# Shaping an antibody Fv around a Bermanella GST domain

How does an antibody grip a largely helical patch where charged, polar and greasy side chains lie side by side? It must cover the hydrocarbon surfaces while giving polar groups partners to replace the water they lose. This is the problem posed by our target, a GST N-terminal domain-containing protein from Bermanella. All structures and binding effects here are computed, not measured, and may be mistaken.

Target sequence: MEKVASGLTLYVSDTCPYCTKVKKQVKHLNIPLTIKNLDRCHIYQKELLSGGGKAQVPCLKIDRSKGVEWVYRSEQIANYMDKKFQPKAKQRQLERASG

Starting Fv: VH: DVQLQESGPGLVKPSQSLSLTCSVTGYSITGPYFWNWIRQFPGNKLEWMGYILNDGKTKYNPSLKNRVSITRDTSKNQFFLKLNSVTAEDTARYYCTREGLAFDYWGQGTLVTVSA VL: DIVMTQSQKFMSTSVGDRVSITCKASQNIEPHLAWYQQKPGQSPKLLIYSASTRFTGVPDRFTGSGSGTDFTLTINNMKSEDLADYFCQQEQNTPLTFGAGTKLELK

Numbering runs sequentially along each chain, without an antibody numbering scheme. Binder residues carry the label VH or VL.

The site centers on target H42, I43, Q45, K46 and L49, all helical. At the start, VH F34 lies across all of these except I43, which meets VL H32. VH Y51 hydrogen bonds to target Q45, while VH E99 hydrogen bonds to target H42 and forms a salt bridge with target K46. Each round modifies the reference, the best design so far, and is compared with it.

## Round 1: VH F34I + VL H32Y

This pair improves predicted affinity over the starting design. In CDR-H1, the smaller VH I34 keeps the packing on target K46 and L49 but gives up H42 and Q45. VH L53 now packs on target Q45, perhaps using the freed space. In CDR-L1, VL Y32 covers target I43 as histidine did, with a larger ring. Either substitution could be responsible, and both enter the reference.

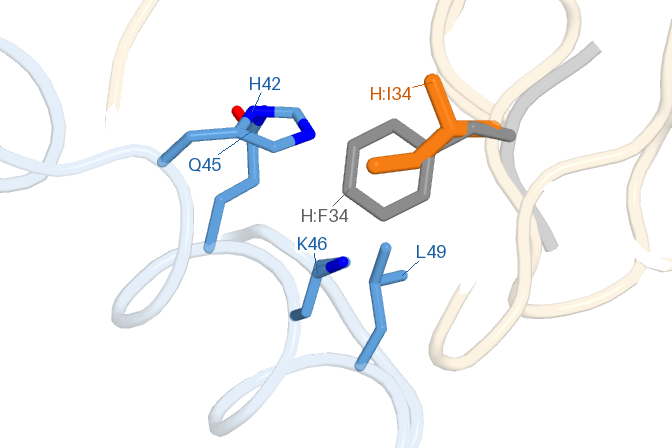
VH F34I beside target H42, Q45, K46 and L49, with the old side chain gray, the new one orange and target residues blue. Only one of the repeated predictions is pictured each time, with dashes for its possible hydrogen bonds; the description keeps to bonds found in a majority of the models.

## Round 2: VH A102R + VL E91D

With these in place, the binder is predicted to bind far worse. In CDR-L3, VL E91 only grazes the target, whereas D91 packs on target I43 and forms a salt bridge with K46. The contacts therefore do not explain the loss. VH R102 in CDR-H3 remains at the fringe of target K46, where its bulk and like charge might be unwelcome. Neither is kept.

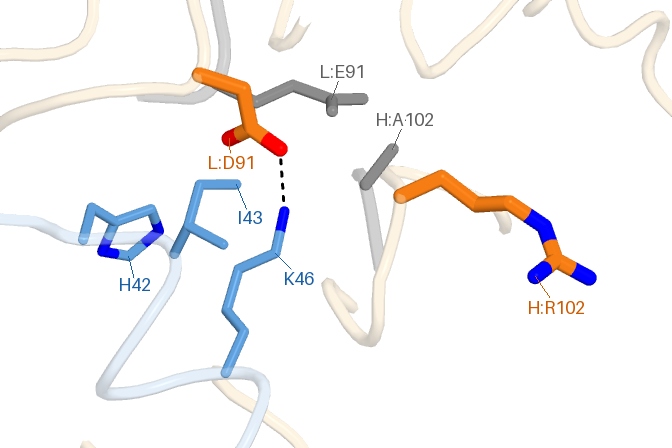
VL E91D and VH A102R near target H42, I43 and K46.

## Round 3: VH L101Y + VL Y32E

If we introduce this pair, we see looser predicted binding. VH Y101 preserves the hydrogen bond to target K46, which uses the CDR-H3 backbone. VL E32 still packs on target I43, but a carboxylate is probably a poor neighbor for isoleucine. VH Y51 also loses its bond to target Q45, and new contacts from VH L53 and VL N93 evidently do not compensate. The reference stands.

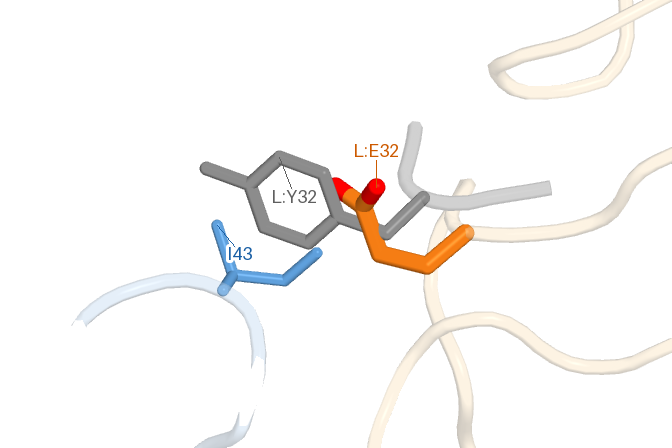
VL Y32E next to target I43.

## Round 4: VH I34F + VH K59Y

For this variant, computed binding strength shrinks. VH F34 regains target H42 and Q45. In CDR-H2, VH K59 hardly reaches target D39, while Y59 packs on and hydrogen bonds to target Q45. However, VH L53 loses its hold on that glutamine, suggesting that the aromatic rings crowd it out. Added contacts need not mean a better fit, and we discard the pair.

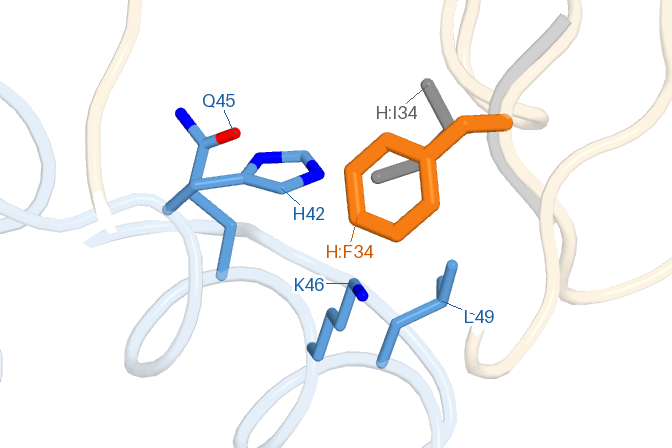
VH I34F with target H42, Q45, K46 and L49.

## Round 5: VH I34L + VL E91L

Introduce these leucines and we get a steep decline in predicted binding. VH L34 packs on target K46 and L49 just as isoleucine does, and VL L91 stays marginal to the interface. The VH G100 backbone even gains a bond to target K46. The contacts offer no clear cause, though removing a polar group near that lysine may be costly. We keep the reference.

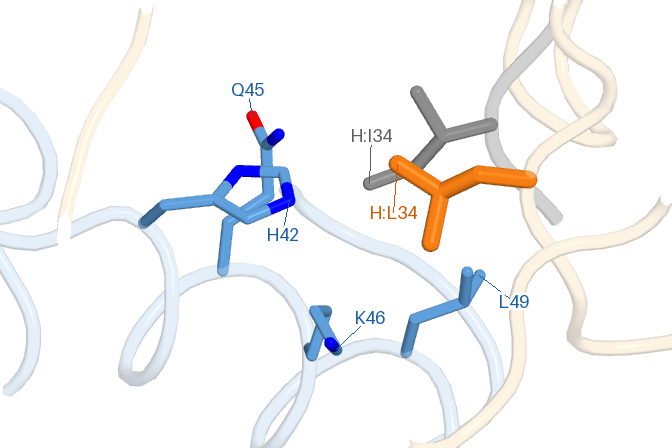
VH I34L with target H42, Q45, K46 and L49.

## Round 6: VH A102S + VL N93L

This variant is predicted to leave the binder better able to bind. VL N93 in CDR-L3 only skims the target in the reference, but L93 packs on target R40, whose long hydrocarbon stem can suit a leucine. VH S102 stays peripheral to target K46. Elsewhere, VL Y32 extends onto target C41 and VL E91 forms a salt bridge with target K46. Both substitutions are carried forward.

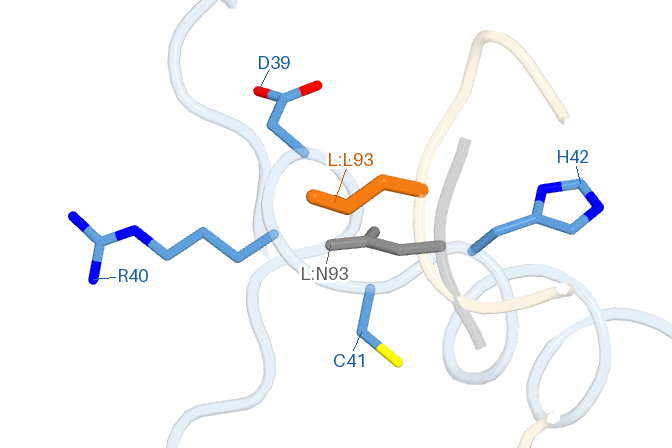
VL N93L beside target D39, R40, C41 and H42.

## Round 7: VH Y33G + VL E91L

Predicted affinity falls sharply from the reference. VL L91 forfeits the salt bridge to target K46 and makes no firm contact in return. VH position 33 scarcely meets target L49 before or after, although glycine could loosen CDR-H1. VL E91L has now accompanied two large losses, making it a likely contributor. Both changes are dropped.

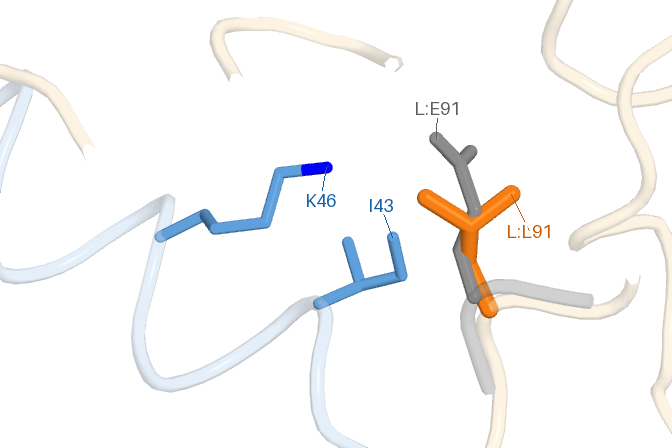
VL E91L near target I43 and K46.

## Round 8: VH D55Y + VL Y32L

With this pair, the binder is expected to bind much worse, and it cannot be placed reliably on the target. In the reference, VH D55 in CDR-H2 lies at the edge of target Q56, and VL Y32 covers target C41 and I43. Without a dependable structure, we cannot say what replaces those contacts or which substitution is at fault. Neither is adopted.

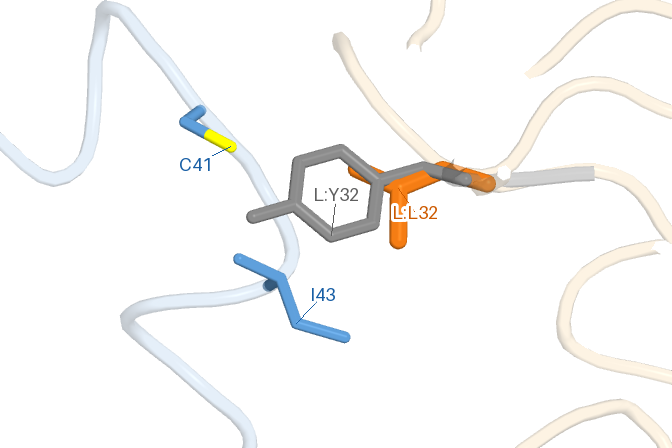
VL Y32L with target C41 and I43.

## Round 9: VH S102A + VL Y32H

If we restore these starting residues, predicted binding holds about steady. VL H32 keeps target I43 but lets go of C41, and VH A102 is as peripheral as serine. This hints that VH F34I and VL N93L matter more than their partners in the earlier gains, although the reversions could offset each other. The reference keeps VH S102 and VL Y32.

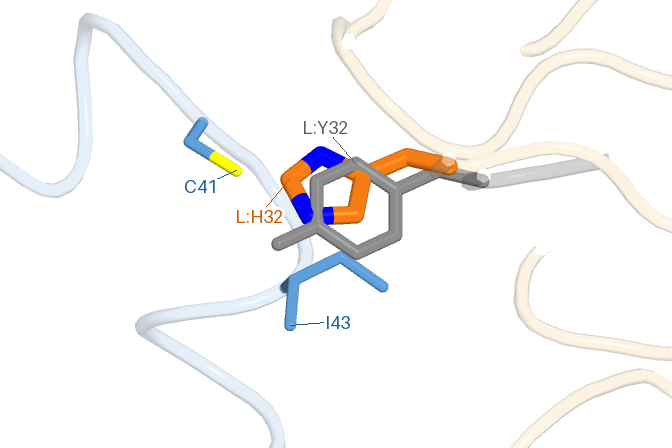
VL Y32H with target C41 and I43.

## Round 10: VH G100E + VL E91W

For this variant, modelled binding strength drops steeply. VH E100 loses the backbone bond that glycine makes to target K46, perhaps because CDR-H3 cannot hold the same shape. VL W91 packs on target I43 and K46 but sacrifices the salt bridge, and VL Y32 leaves target C41. Hydrophobic cover seems a poor exchange for the lysine's polar partners. The pair is set aside.

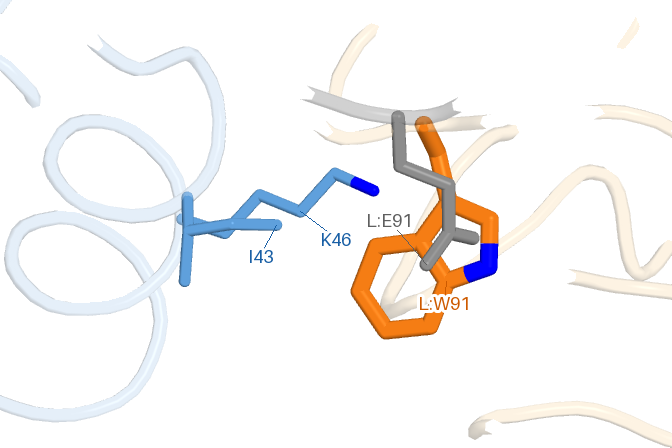
VL E91W against target I43 and K46.

## Round 11: VH W35S + VL T53K

Introduce these and we get an improvement in predicted binding. Neither VH position 35 in CDR-H1 nor VL position 53 in CDR-L2 touches the target consistently, before or after. The only contact change is that VH I34 stops packing on target K46, which does not explain the gain. An indirect effect on loop position is possible. Both join the reference.

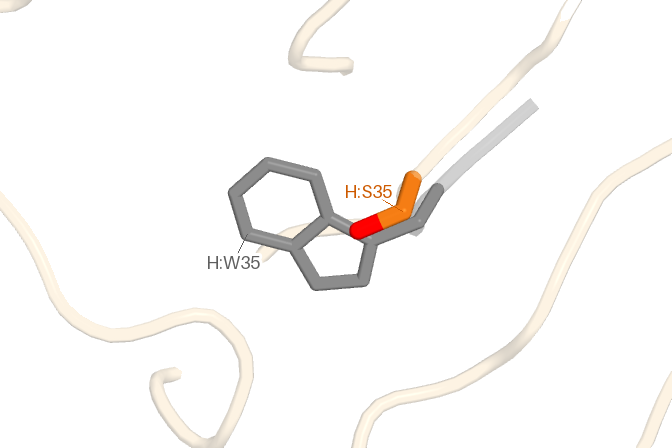
VH W35S, with no target residue close enough to be drawn.

## Round 12: VH I34E + VH S102N

This variant is expected to be far less able to bind. VH E34 trades packing on target L49 for hydrogen bonds to target H42 and Q45. Meanwhile, VH E99 loses target H42 and VH L53 loses target Q45. The new carboxylate may compete with established partners while paying to shed water. VH N102 remains marginal to target K46. We retain neither.

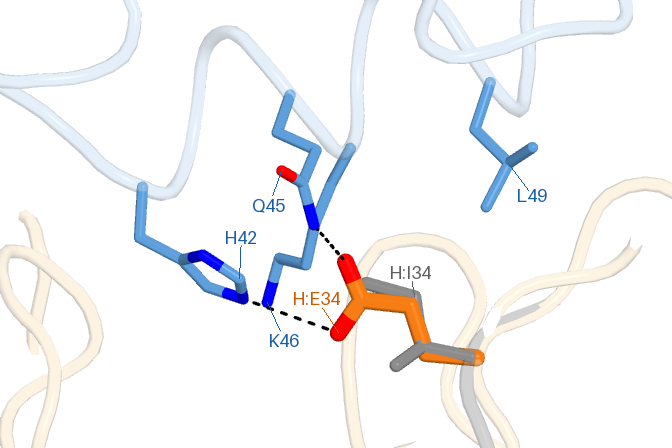
VH I34E with target H42, Q45, K46 and L49.

## Round 13: VH I34F + VH L101N

Predicted affinity diminishes relative to the reference. VH F34 again spreads across target H42, Q45, K46 and L49, and again VH L53 loses target Q45. VH N101 also loses the backbone bond to target K46, showing that even backbone contacts can depend on the side chain. Either loss could matter, and the reference is unchanged.

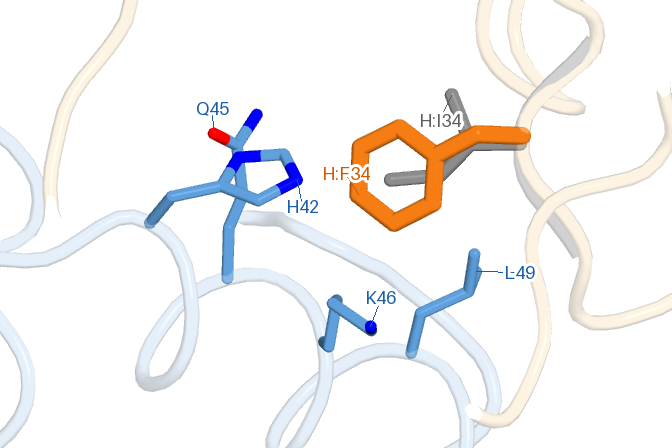
VH I34F among target H42, Q45, K46 and L49.

## Round 14: VH P32G + VH Y51W

With these in place, the binder is predicted to bind worse. In CDR-H2, VH W51 packs on target H42 and Q45 but lacks tyrosine's hydrogen bond to Q45. VH G32, like proline, only brushes target L49 and S50, though it may make CDR-H1 more flexible. Neither goes forward.

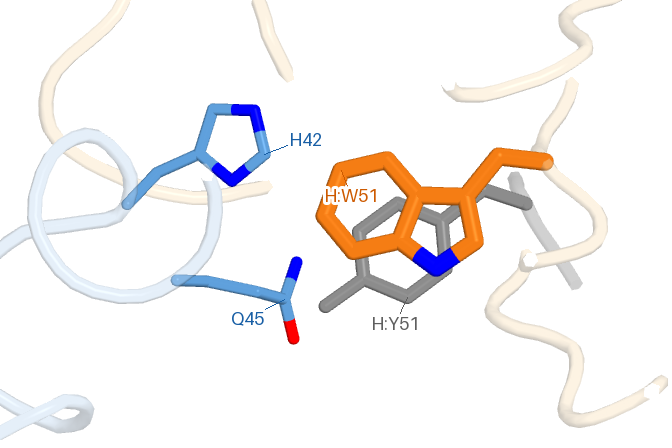
VH Y51W beside target H42 and Q45.

## Round 15: VL E91Q + VL Q92R

If we make these substitutions, predicted binding stays about level. VL R92 preserves the backbone-to-backbone bond with target H42. VL Q91 gives up packing on target I43 and the salt bridge to K46, so that bridge appears dispensable here. Bonds from VH Y51 and G100 also disappear, perhaps offset by VH K59 pairing with target D39 and VH L53 packing on target A55. The reference stays.

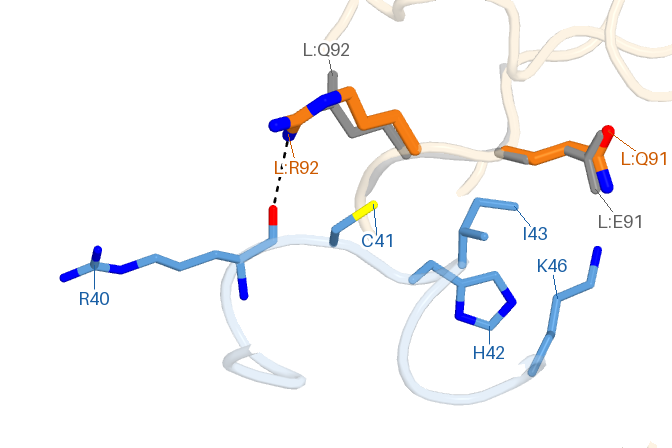
VL Q92R and VL E91Q near target R40, C41, H42, I43 and K46.

## Round 16: VH Y33F + VH Y51E

For this variant, computed binding weakens. VH E51 still hydrogen bonds to target Q45 but no longer packs on target H42. VH position 33 makes no lasting contact with either ring. Together with the tryptophan variant, this suggests that VH Y51 suits the site by providing both packing and a hydrogen bond. The pair is not kept.

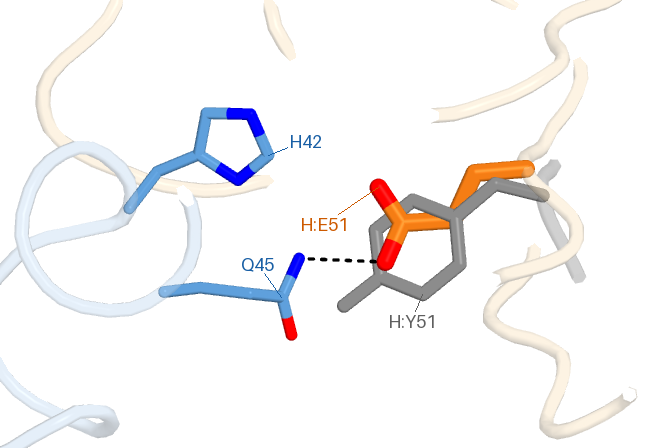
VH Y51E beside target H42 and Q45.

## The resulting design

The best design comes from round 11 and carries VH F34I + W35S + A102S and VL H32Y + T53K + N93L. It is predicted to bind far better than the start, with moderate confidence in the modelled interface.

Final Fv: VH: DVQLQESGPGLVKPSQSLSLTCSVTGYSITGPYISNWIRQFPGNKLEWMGYILNDGKTKYNPSLKNRVSITRDTSKNQFFLKLNSVTAEDTARYYCTREGLSFDYWGQGTLVTVSA VL: DIVMTQSQKFMSTSVGDRVSITCKASQNIEPYLAWYQQKPGQSPKLLIYSASKRFTGVPDRFTGSGSGTDFTLTINNMKSEDLADYFCQQEQLTPLTFGAGTKLELK

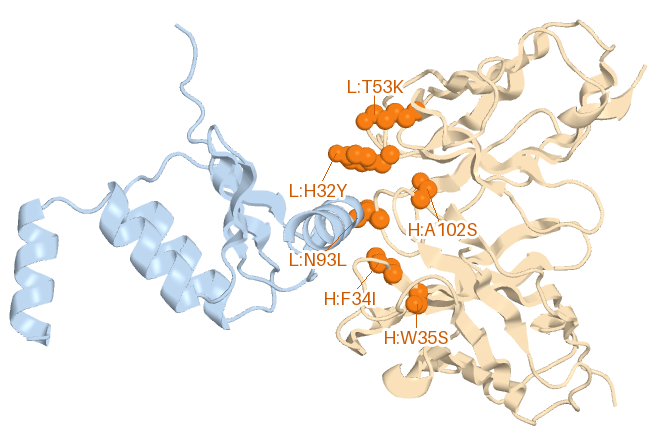
The final complex, with the target pale blue, the binder pale orange and side chains that differ from the start as orange spheres.

## What this target wants

The predictions favor polar partners around target K46: the VH E99 carboxylate, the backbones of VH G100 and L101, and glutamate at VL 91, where glutamine also seems tolerated. Target H42 is held by VH Y51 and E99, VL L96 and the VL Q92 backbone. Tyrosine at VH 51 also bonds to target Q45.

Around this core, the favored designs place isoleucine at VH 34 against target L49, apparently leaving room for VH L53 on target Q45. They put leucine at VL 93 against target R40, and a tyrosine or histidine ring at VL 32 against target I43.

Because substitutions came in pairs, the cautions are inferences. The predictions disfavor designs with leucine, tryptophan or aspartate at VL 91, glutamate or leucine at VL 32, and phenylalanine, leucine or glutamate at VH 34. They also disfavor those that replace VH Y51 or disrupt the CDR-H3 backbone bonds to target K46 without gaining anything in return.